# Antibody Fv substitutions against an Acinetobacter helix-turn-helix transcriptional regulator

Target: MTYKDEFFPLEGTLFLEKCAALIKEERLSRKLRQQDICEMVNISLSTFKRLEQASPKVELGSFIKVLWYLNILDDISKVLPTPNKDIDSQRVRLKKISWEDF

Starting Fv, with VH and VL each numbered sequentially: VH: DVQLQESGPSLVKPSQTLSLTCSVTGDSVTSRLWSWIRKFPGNRLEYMGYVDSDGDTDYNPSLKSRISITRDTSKNQYYLDLNSVTTEDTATYYCANWSLDYWGQGTLVTVSA VL: DIVLTQSPATLSVTPGNSVSLSCRASQSKQNFLHWYQQKSHESPRLLIKFTNFLESGIPSRFSGSGSGTDFTLSINSVETEDFGMYFCQQYDGALATFGGGTKLEIK

Here is the predicted structure of the unmutated complex.
């Protein structure tokens, strides 16, 4: 790293390692080289190599495209709950100080 | 943008080697994977193979004893050599990238005595 | 090996009507299928990639659907410029494989 380490959760590292393993397994099962996927989803080979090395610094869009192409993204999406909470406001606002509060 | 153009002979005799060139403009021949495809009379498409960014190749098994795909990075070109042709190799030959979204115009090659 | 079977081989249609072209894969190893149009004396043109992504510049009357082994190209309200050959394509390993094509012709 070129500057001081920033916080990265251990569970995030373990998740990325699992994703990297799934990516490599699926690629090899389809008899694809890294370059084949890179050409298909328009990412650099260096970026793909970082994905298979579980790098936390890969651009999110590139990560998603590879998961999607290899049909891994659907499996992840299935475990996410559908947003359905009834939210009163589109944002959280601070209460204005009123003159009655003084 | 990427443009591809095939060139080479339109007539080749049986038993000779068919040699075609694809000229690439708008990108480096080393930055993508490059393919050869042919279309036979009767509209059947056959994927022949490709060359990758390292110069390694993968070929259709039906052609692997006769086909060679190479490139010249200084000319920004890649090549098809098909050995020992017969009249059954008469087809329109296309160059394309591996993801098959950029195609050349195609060149008809007739194999006849 | 993945074999792509297209049907029908020929489809005759009056402009203005809608059609569906079928492509069936012999195996379900691939989750995406791509569609190409080829008119007389032209090179193939990518219409749809990844089963249902319409390429830039392709009219919205084209759409793709399917999964597993069964895939469909739909053309809503066929225009005279749409006549020609249509091919489906998948990868078998790193090598492309094509269907036998469907000829779309004027009725």
């Amino acid at each position: 790293m070129t500057y001081k380490d920033e916080f990265f959760p251990l569970e995030g590292t373990l998740f990325l390692e699992k994703c990297a393993a799934l990516i490599k397994e699926e690629r090899l099962s389809r008899k694809l080289r890294q370059q084949d996927i890179c050409e298909m989803v328009n990412i650099s080979l260096s970026t793909f190599k970082r994905l298979e090395q579980a790098s936390p610094k890969v651009e999110l869009g590139s990560f998603i495209k590879v998961l999607w192409y290899l049909n891994i993204l659907d499996d992840i999406s299935k475990v996410l709950p559908t947003p359905n909470k009834d939210i009163d406001s589109q944002r959280v606002r601070l209460k204005k100080i009123s003159w009655e509060d003084f | 943008d990427v443009q591809l153009q095939e060139s080479g002979p339109s007539l080749v005799k049986p038993s000779q080697t068919l040699s075609l060139t694809c000229s690439v403009t708008g990108d480096s021949v080393t930055s993508r994977l490059w393919s050869w495809i042919r279309k036979f009379p009767g509209n059947r498409l056959e994927y022949m193979g490709y060359v990758d960014s390292d110069g390694d190749t993968d070929y259709n098994p039906s052609l692997k004893s006769r086909i060679s795909i190479t490139r010249d990075t200084s000319k920004n070109q890649y090549y098809l050599d098909l050995n020992s042709v017969t009249t059954e190799d008469t087809a329109t030959y296309y160059c394309a990238n591996w993801s098959l979204d950029y195609w050349g115009q195609g060149t008809l090659v007739t194999v006849s005595a | 090996d993945i074999v792509l079977t297209q049907s029908p081989a020929t489809l005759s249609v009056t402009p203005g009507n809608s059609v569906s072209l079928s492509c069936r894969a012999s195996q379900s190893k691939q989750n995406f299928l791509h569609w190409y149009q080829q008119k007389s004396h032209e090179s193939p043109r990518l219409l749809i990639k990844f089963t249902n992504f319409l390429e830039s510049g392709i009219p919205s009357r084209f759409s793709g659907s399917g999964s597993g082994t069964d895939f469909t190209l739909s053309i809503n309200s066929v225009e005279t410029e749409d006549f020609g050959m249509y091919f489906c394509q998948q990868y078998d390993g790193a090598l492309a494989t094509f269907g036998g094509g469907t000829k779309l012709e004027i009725k």

All structures and effects described here are computed, and none has been confirmed by experiment.

## Trial 1: VH serine 99 to phenylalanine, VL phenylalanine 32 to serine

This pair is predicted to bind far worse than the start, which remains the working design. VH Ser99 in CDR-H3 grazes target Glu39 and Met40, while VL Phe32 in CDR-L1 lies against target Trp68 and Tyr69. The variant cannot be placed reliably, so crowding in VH and lost aromatic packing in VL are only possible explanations.

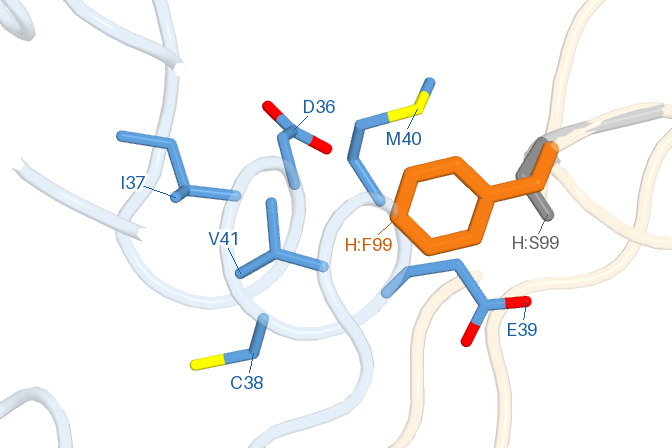
VH serine 99 to phenylalanine, overlaid on the earlier pose near target Glu39 and Met40, with the old side chain gray, the new orange and the target blue. Dashes in these pictures mark polar contacts in a single prediction; a bond that most other predictions lack is treated as absent in the text.

## Trial 2: VH aspartate 54 to serine, VL lysine 29 to serine

The variant underperforms in silico and is dropped. VH Asp54 in CDR-H2 hydrogen-bonds to target Gln35, whereas VL Lys29 has no steady contact. The shorter serine may not reach Gln35, but the new pose is too uncertain to tell.

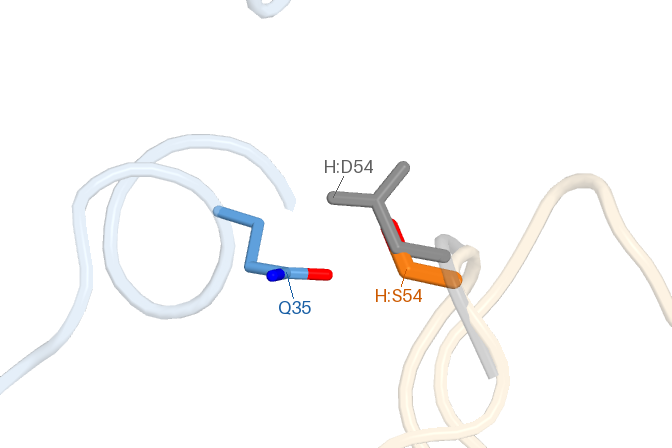
VH aspartate 54 to serine, with target Gln35.

## Trial 3: VH leucine 33 to tyrosine, VL aspartate 92 to histidine

These substitutions are predicted to bind better and enter the working design. VH Leu33 in CDR-H1 only packs against target Gln35, Asp36 and Glu39. Tyrosine keeps that packing and hydrogen-bonds to the Gln35 and Asp36 backbone, to the Asp36 side chain and, through its own backbone, to Glu39.

A ring with a hydroxyl plausibly suits this polar helix, offsetting losses such as the bond from VH Tyr50 to target Asp36. Neither residue at VL 92 makes steady contact, though a contribution from that change cannot be excluded.

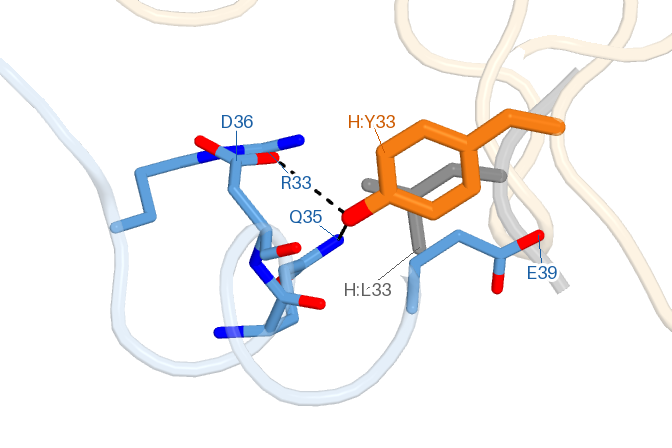
VH leucine 33 to tyrosine, with target Gln35, Asp36 and Glu39.

## Trial 4: VH tyrosine 33 to arginine, VL phenylalanine 50 to proline

Predicted binding is about unchanged, and the working design stays. The pose shifts, with VH Arg33 trading tyrosine's network for a salt bridge to target Asp36 and a hydrogen bond to the target Lys31 backbone. In CDR-L2, VL Phe50 covers target Met40, Trp68 and Tyr69, but proline reaches only Trp68. The new polar contacts may compensate for the lost packing.

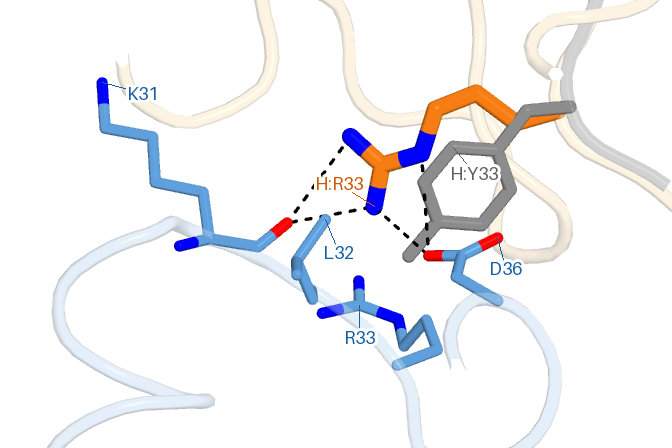
VH tyrosine 33 to arginine near target Lys31 and Asp36, with the old binder overlaid on the new pose.

## Trial 5: VH tyrosine 50 to glutamate and tryptophan 98 to lysine, VL glutamine 30 to tryptophan and phenylalanine 32 to leucine

The combination underperforms badly in silico and is discarded. It removes the rings of VH Trp98, on target Glu39 and Met40, and VL Phe32, on target Trp68 and Tyr69. VH Tyr50 and VL Gln30 make only marginal contact. No dependable pose emerges, though lost aromatic packing is a reasonable suspect.

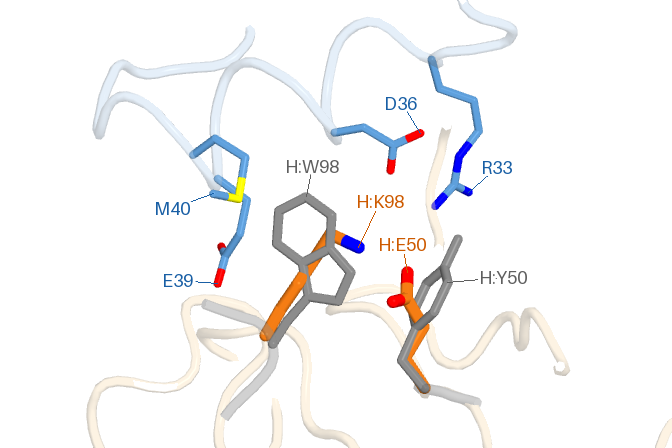
VH tryptophan 98 to lysine and tyrosine 50 to glutamate, with target Arg33, Asp36, Glu39 and Met40.

## Trial 6: VH arginine 32 to leucine, VH aspartate 54 to glutamate

This variant is predicted to bind much worse and is set aside. VH Arg32 now only brushes target Glu39, as VH Asp54 does target Gln35. Such light contacts do not explain the drop, and the variant's placement is unresolved.

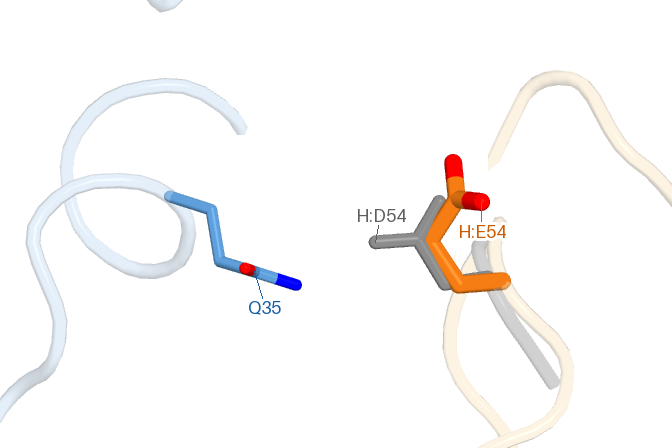
VH aspartate 54 to glutamate, overlaid on the earlier pose beside target Gln35.

## Trial 7: VH serine 31 to tyrosine, VL phenylalanine 50 to leucine

The working design far outperforms this pair in silico and is retained. VH Ser31 skims target Glu39, and VL Phe50 spans target Met40, Trp68 and Tyr69. Without a credible pose, the cause is open, especially since proline at VL 50 is tolerated in trial 4.

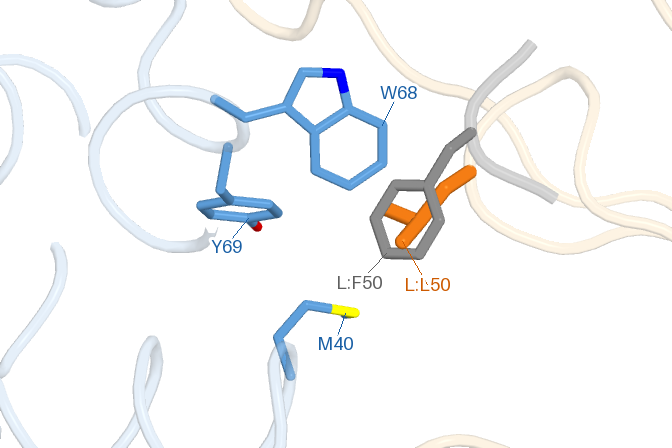
VL phenylalanine 50 to leucine, with target Met40, Trp68 and Tyr69.

## Trial 8: VH tyrosine 33 to isoleucine, VH aspartate 54 to tyrosine

Predicted binding is far worse, with no trustworthy pose, so neither substitution is kept. Isoleucine cannot supply the side-chain hydrogen bonds VH Tyr33 makes around target Gln35 and Asp36. That probably matters, although the bulky replacement for VH Asp54, beside Gln35, could also contribute.

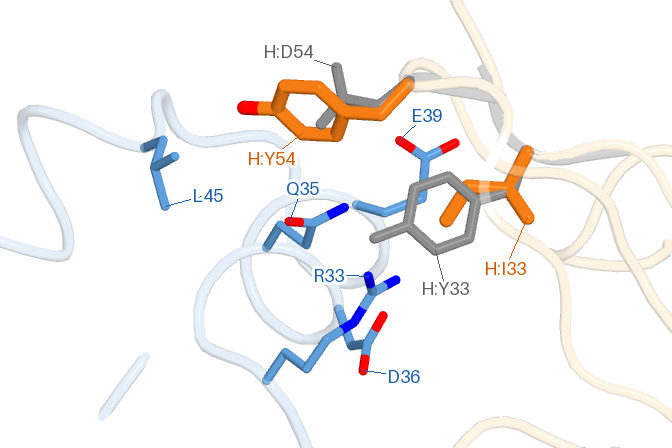
VH tyrosine 33 to isoleucine and aspartate 54 to tyrosine, overlaid on the earlier pose near target Gln35, Asp36 and Glu39.

## Trial 9: VL phenylalanine 32 to proline, VL phenylalanine 53 to tryptophan

The pair underperforms in silico and goes no further. VL Pro32 keeps target Tyr69 but loses Trp68. VL Trp53 reaches Trp68, which Phe53 does not steadily touch, and the VL Gln30 backbone bonds to target Arg30. These gains apparently cannot replace the ring at VL 32.

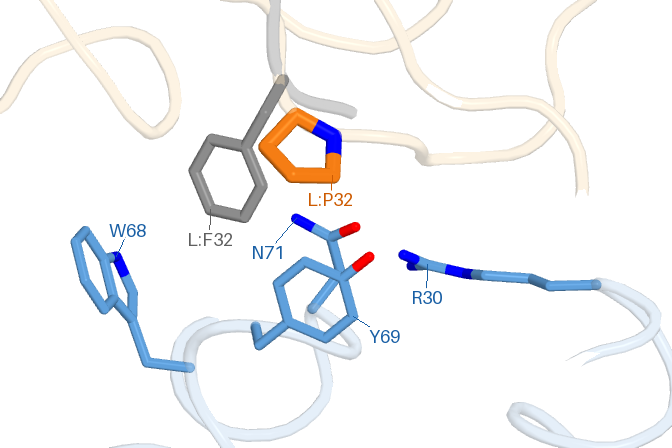
VL phenylalanine 32 to proline, with target Trp68 and Tyr69.

## Trial 10: VH serine 53 to threonine, VL phenylalanine 53 to tyrosine

This variant outperforms the working design in silico and replaces it. Neither original residue makes steady contact. VL Tyr53 now packs against target Trp68, VH Thr53 grazes target Gln35 and Glu39, and VL Gln30 settles against target Asn71. Adding a ring on Trp68 while keeping VL Phe32 may be the advantage, but neither substitution is tested alone.

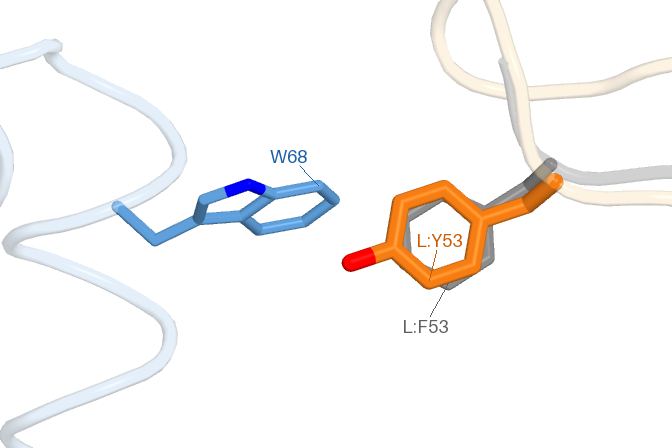
VL phenylalanine 53 to tyrosine, with target Trp68.

## Trial 11: VH tyrosine 33 to arginine, VL phenylalanine 50 to glutamine

These substitutions are predicted to bind far worse and are rejected. They replace both the VH tyrosine on target Gln35, Asp36 and Glu39 and the VL ring on target Met40, Trp68 and Tyr69. Unlike in trial 4, no convincing alternative pose appears, so arginine is not a dependable stand-in.

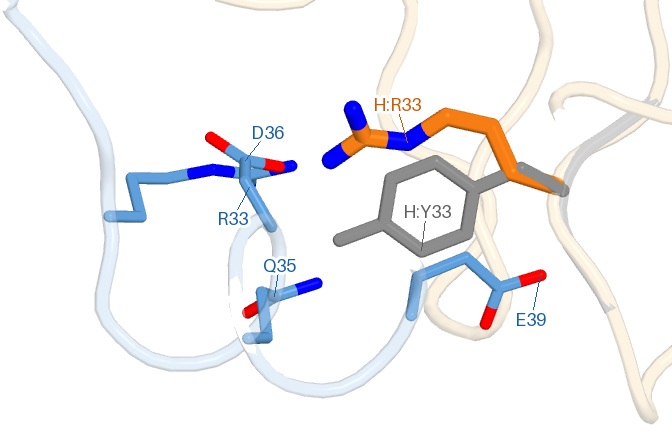
VH tyrosine 33 to arginine, overlaid on the earlier pose near target Gln35, Asp36 and Glu39.

## Trial 12: VH aspartate 52 to glutamate, VL phenylalanine 50 to methionine

The variant underperforms severely in silico, leaving the working design unchanged. VH Asp52 forms a salt bridge with target Arg33 and a hydrogen bond with Gln35. Glutamate's extra length might disturb both, and methionine lacks VL Phe50's flat face for target Trp68 and Tyr69. The uncertain pose confirms neither idea.

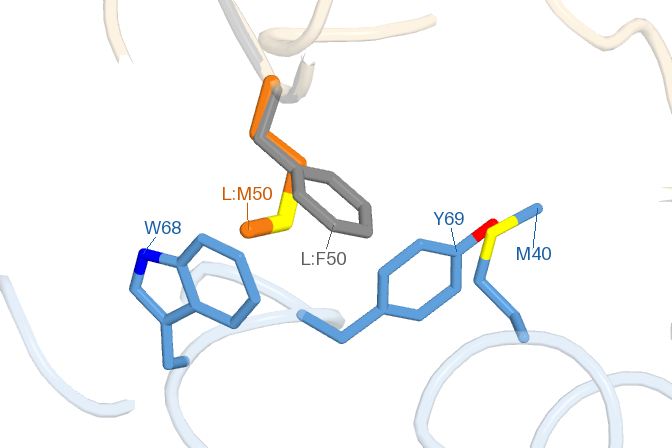
VL phenylalanine 50 to methionine, overlaid on the earlier pose near target Met40, Trp68 and Tyr69.

## Trial 13: VH arginine 32 to glutamine and threonine 53 to arginine, VL phenylalanine 50 to arginine and alanine 94 to leucine

This set is predicted to bind much worse and is abandoned. Of the original residues, only VL Phe50 packs substantially. Putting a charge on its hydrophobic patch could be costly, but the complex is too poorly defined to separate the substitutions.

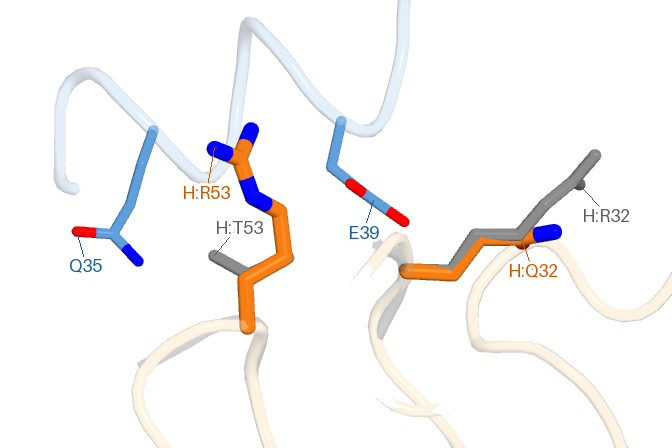
VH threonine 53 to arginine and arginine 32 to glutamine, overlaid on the earlier pose near target Gln35 and Glu39.

## Trial 14: VL tyrosine 91 to phenylalanine, VL glycine 93 to glutamine

The pair performs about as well in silico and is not adopted. In CDR-L3, VL Phe91 packs on target Met40 as tyrosine does, suggesting the hydroxyl is dispensable. VL Gln93 rests against target Lys31, which glycine merely skims, without evident benefit.

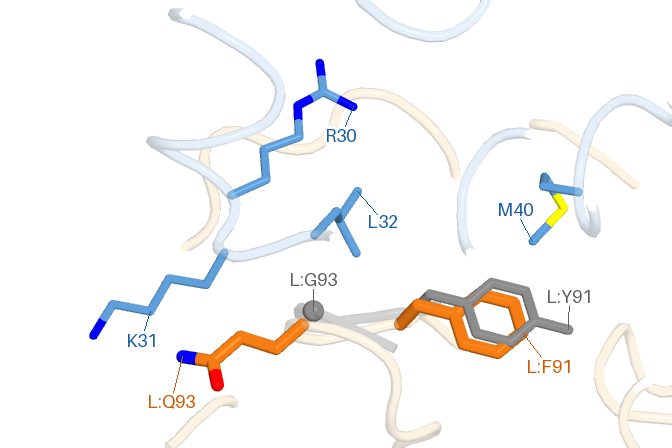
VL glycine 93 to glutamine and tyrosine 91 to phenylalanine, with target Lys31 and Met40.

## Trial 15: VH tyrosine 33 to arginine, VL tyrosine 53 to leucine

This variant is predicted to bind worse and is not kept. VL Leu53 still touches target Trp68, and the pose shifts as VH Arg33 pairs with target Asp36. Further salt bridges join VH Arg32 to target Glu39, and VH Asp54 and Asp56 to target Arg33. These exposed charge pairs seemingly fail to repay the lost VH Tyr33 network and lost packing on target Glu39 and Asn71.

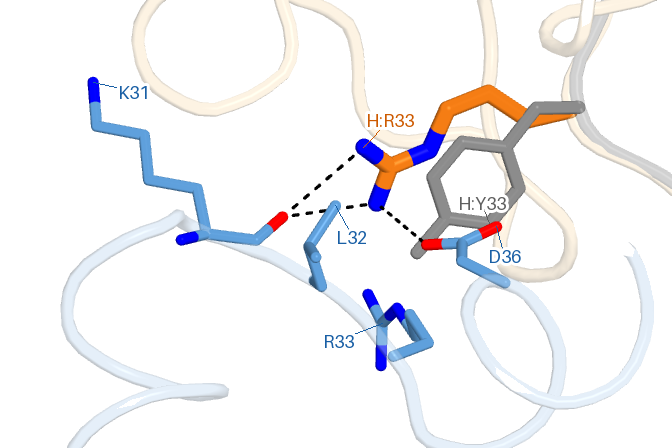
VH tyrosine 33 to arginine near target Lys31 and Asp36, with the old binder overlaid on the new pose.

## Trial 16: VH tryptophan 98 to tyrosine and aspartate 101 to glutamate, VL glutamine 30 to proline and tyrosine 91 to histidine

The combination is predicted to bind better and becomes the working design. VH Tyr98 preserves packing on target Glu39 and Met40, and VL His91 stays on Met40. VH Glu101, like the aspartate, makes no steady contact, and VL Pro30 gives up target Asn71.

Nearby, VL Asn31 takes over Asn71 and hydrogen-bonds to target Arg30, while VH Ser99 gains packing on Met40 as VL Phe50 loses it. Smaller rings may let the loops seat more closely, though no single substitution can be credited.

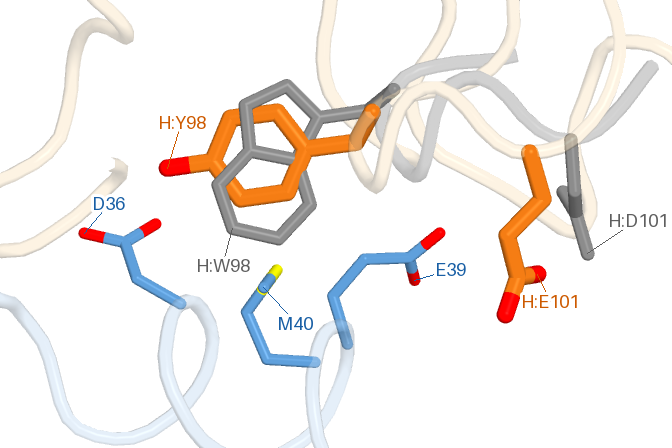
VH tryptophan 98 to tyrosine and aspartate 101 to glutamate, with target Glu39 and Met40.

## Trial 17: VH arginine 32 to lysine, VH serine 99 to arginine

Predicted binding holds roughly level, so the working design stands. VH Lys32 brushes target Glu39 just as arginine does. VH Arg99 keeps serine's packing on target Met40 and adds a hydrogen bond to the Glu39 backbone, with no clear net gain.

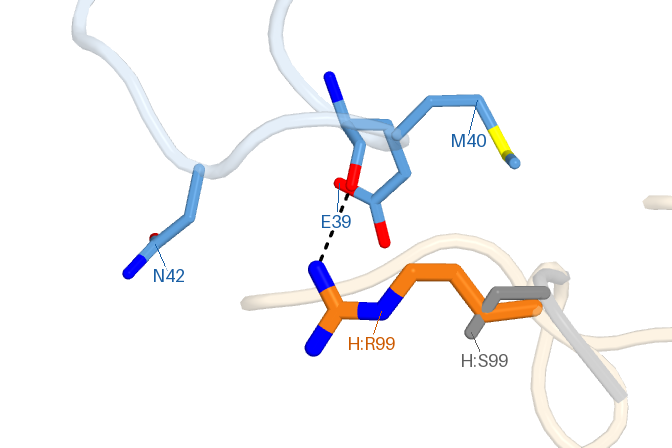
VH serine 99 to arginine, with target Glu39 and Met40.

## Trial 18: VH tyrosine 98 to serine, VH serine 99 to isoleucine

The pair underperforms sharply in silico and is dropped. VH Ser98 hydrogen-bonds to target Glu39 but loses the ring's packing on Glu39 and Met40. VH Ile99 still contacts Met40, so the missing ring is the likelier cause.

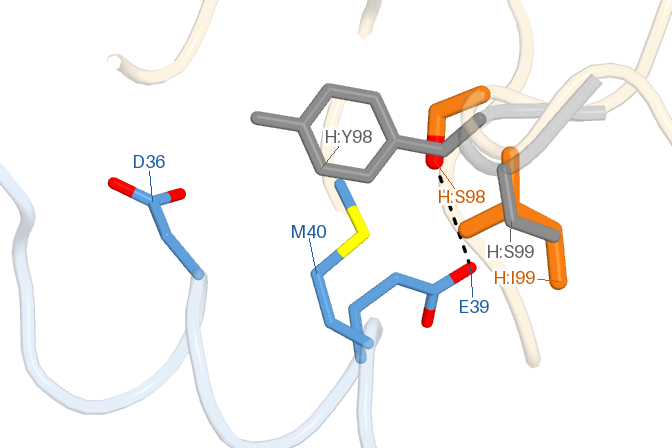
VH tyrosine 98 to serine and serine 99 to isoleucine, with target Glu39 and Met40.

## What the target wants from a binder

The best design comes from trial 16 and is predicted to bind far better than the start, with a confidently modelled interface. It carries VH Tyr33, Thr53, Tyr98 and Glu101, and VL Pro30, Tyr53, His91 and His92.

Final Fv: VH: DVQLQESGPSLVKPSQTLSLTCSVTGDSVTSRYWSWIRKFPGNRLEYMGYVDTDGDTDYNPSLKSRISITRDTSKNQYYLDLNSVTTEDTATYYCANYSLEYWGQGTLVTVSA VL: DIVLTQSPATLSVTPGNSVSLSCRASQSKPNFLHWYQQKSHESPRLLIKFTNYLESGIPSRFSGSGSGTDFTLSINSVETEDFGMYFCQQHHGALATFGGGTKLEIK

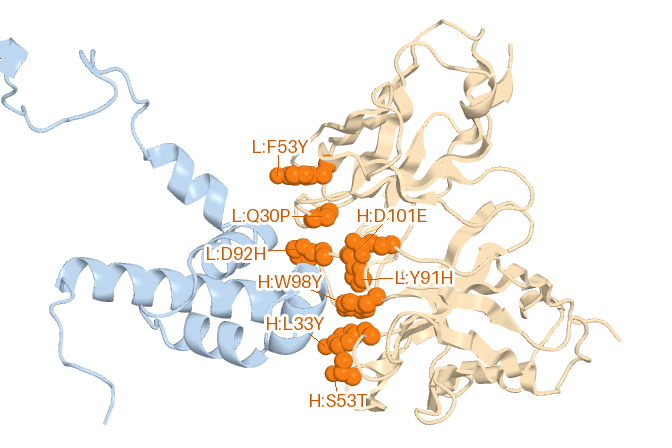
The final complex, with the target pale blue, the binder pale orange and side chains that differ from the start as orange spheres.

On the target's polar stretch, the predictions favor tyrosine at VH 33, packing and hydrogen-bonding along Gln35, Asp36 and Glu39, with aspartate at VH 52 pairing with Arg33. Around target Met40 they favor rings at VH 98 and VL 91, where tyrosine and histidine suffice. Target Trp68 and Tyr69 are best covered by VL Phe32 and Phe50, with VL Tyr53 joining on Trp68. At the edge, VL Asn31 supplies hydrogen bonds to target Arg30 and the Tyr69 backbone, and VL His92 packs on Arg30.

The predictions argue against stripping out those rings, trading packing for extra salt bridges, or assuming that lightly touching residues such as VH Asp54 are free to change. Because every trial combines substitutions, each positional preference remains an inference.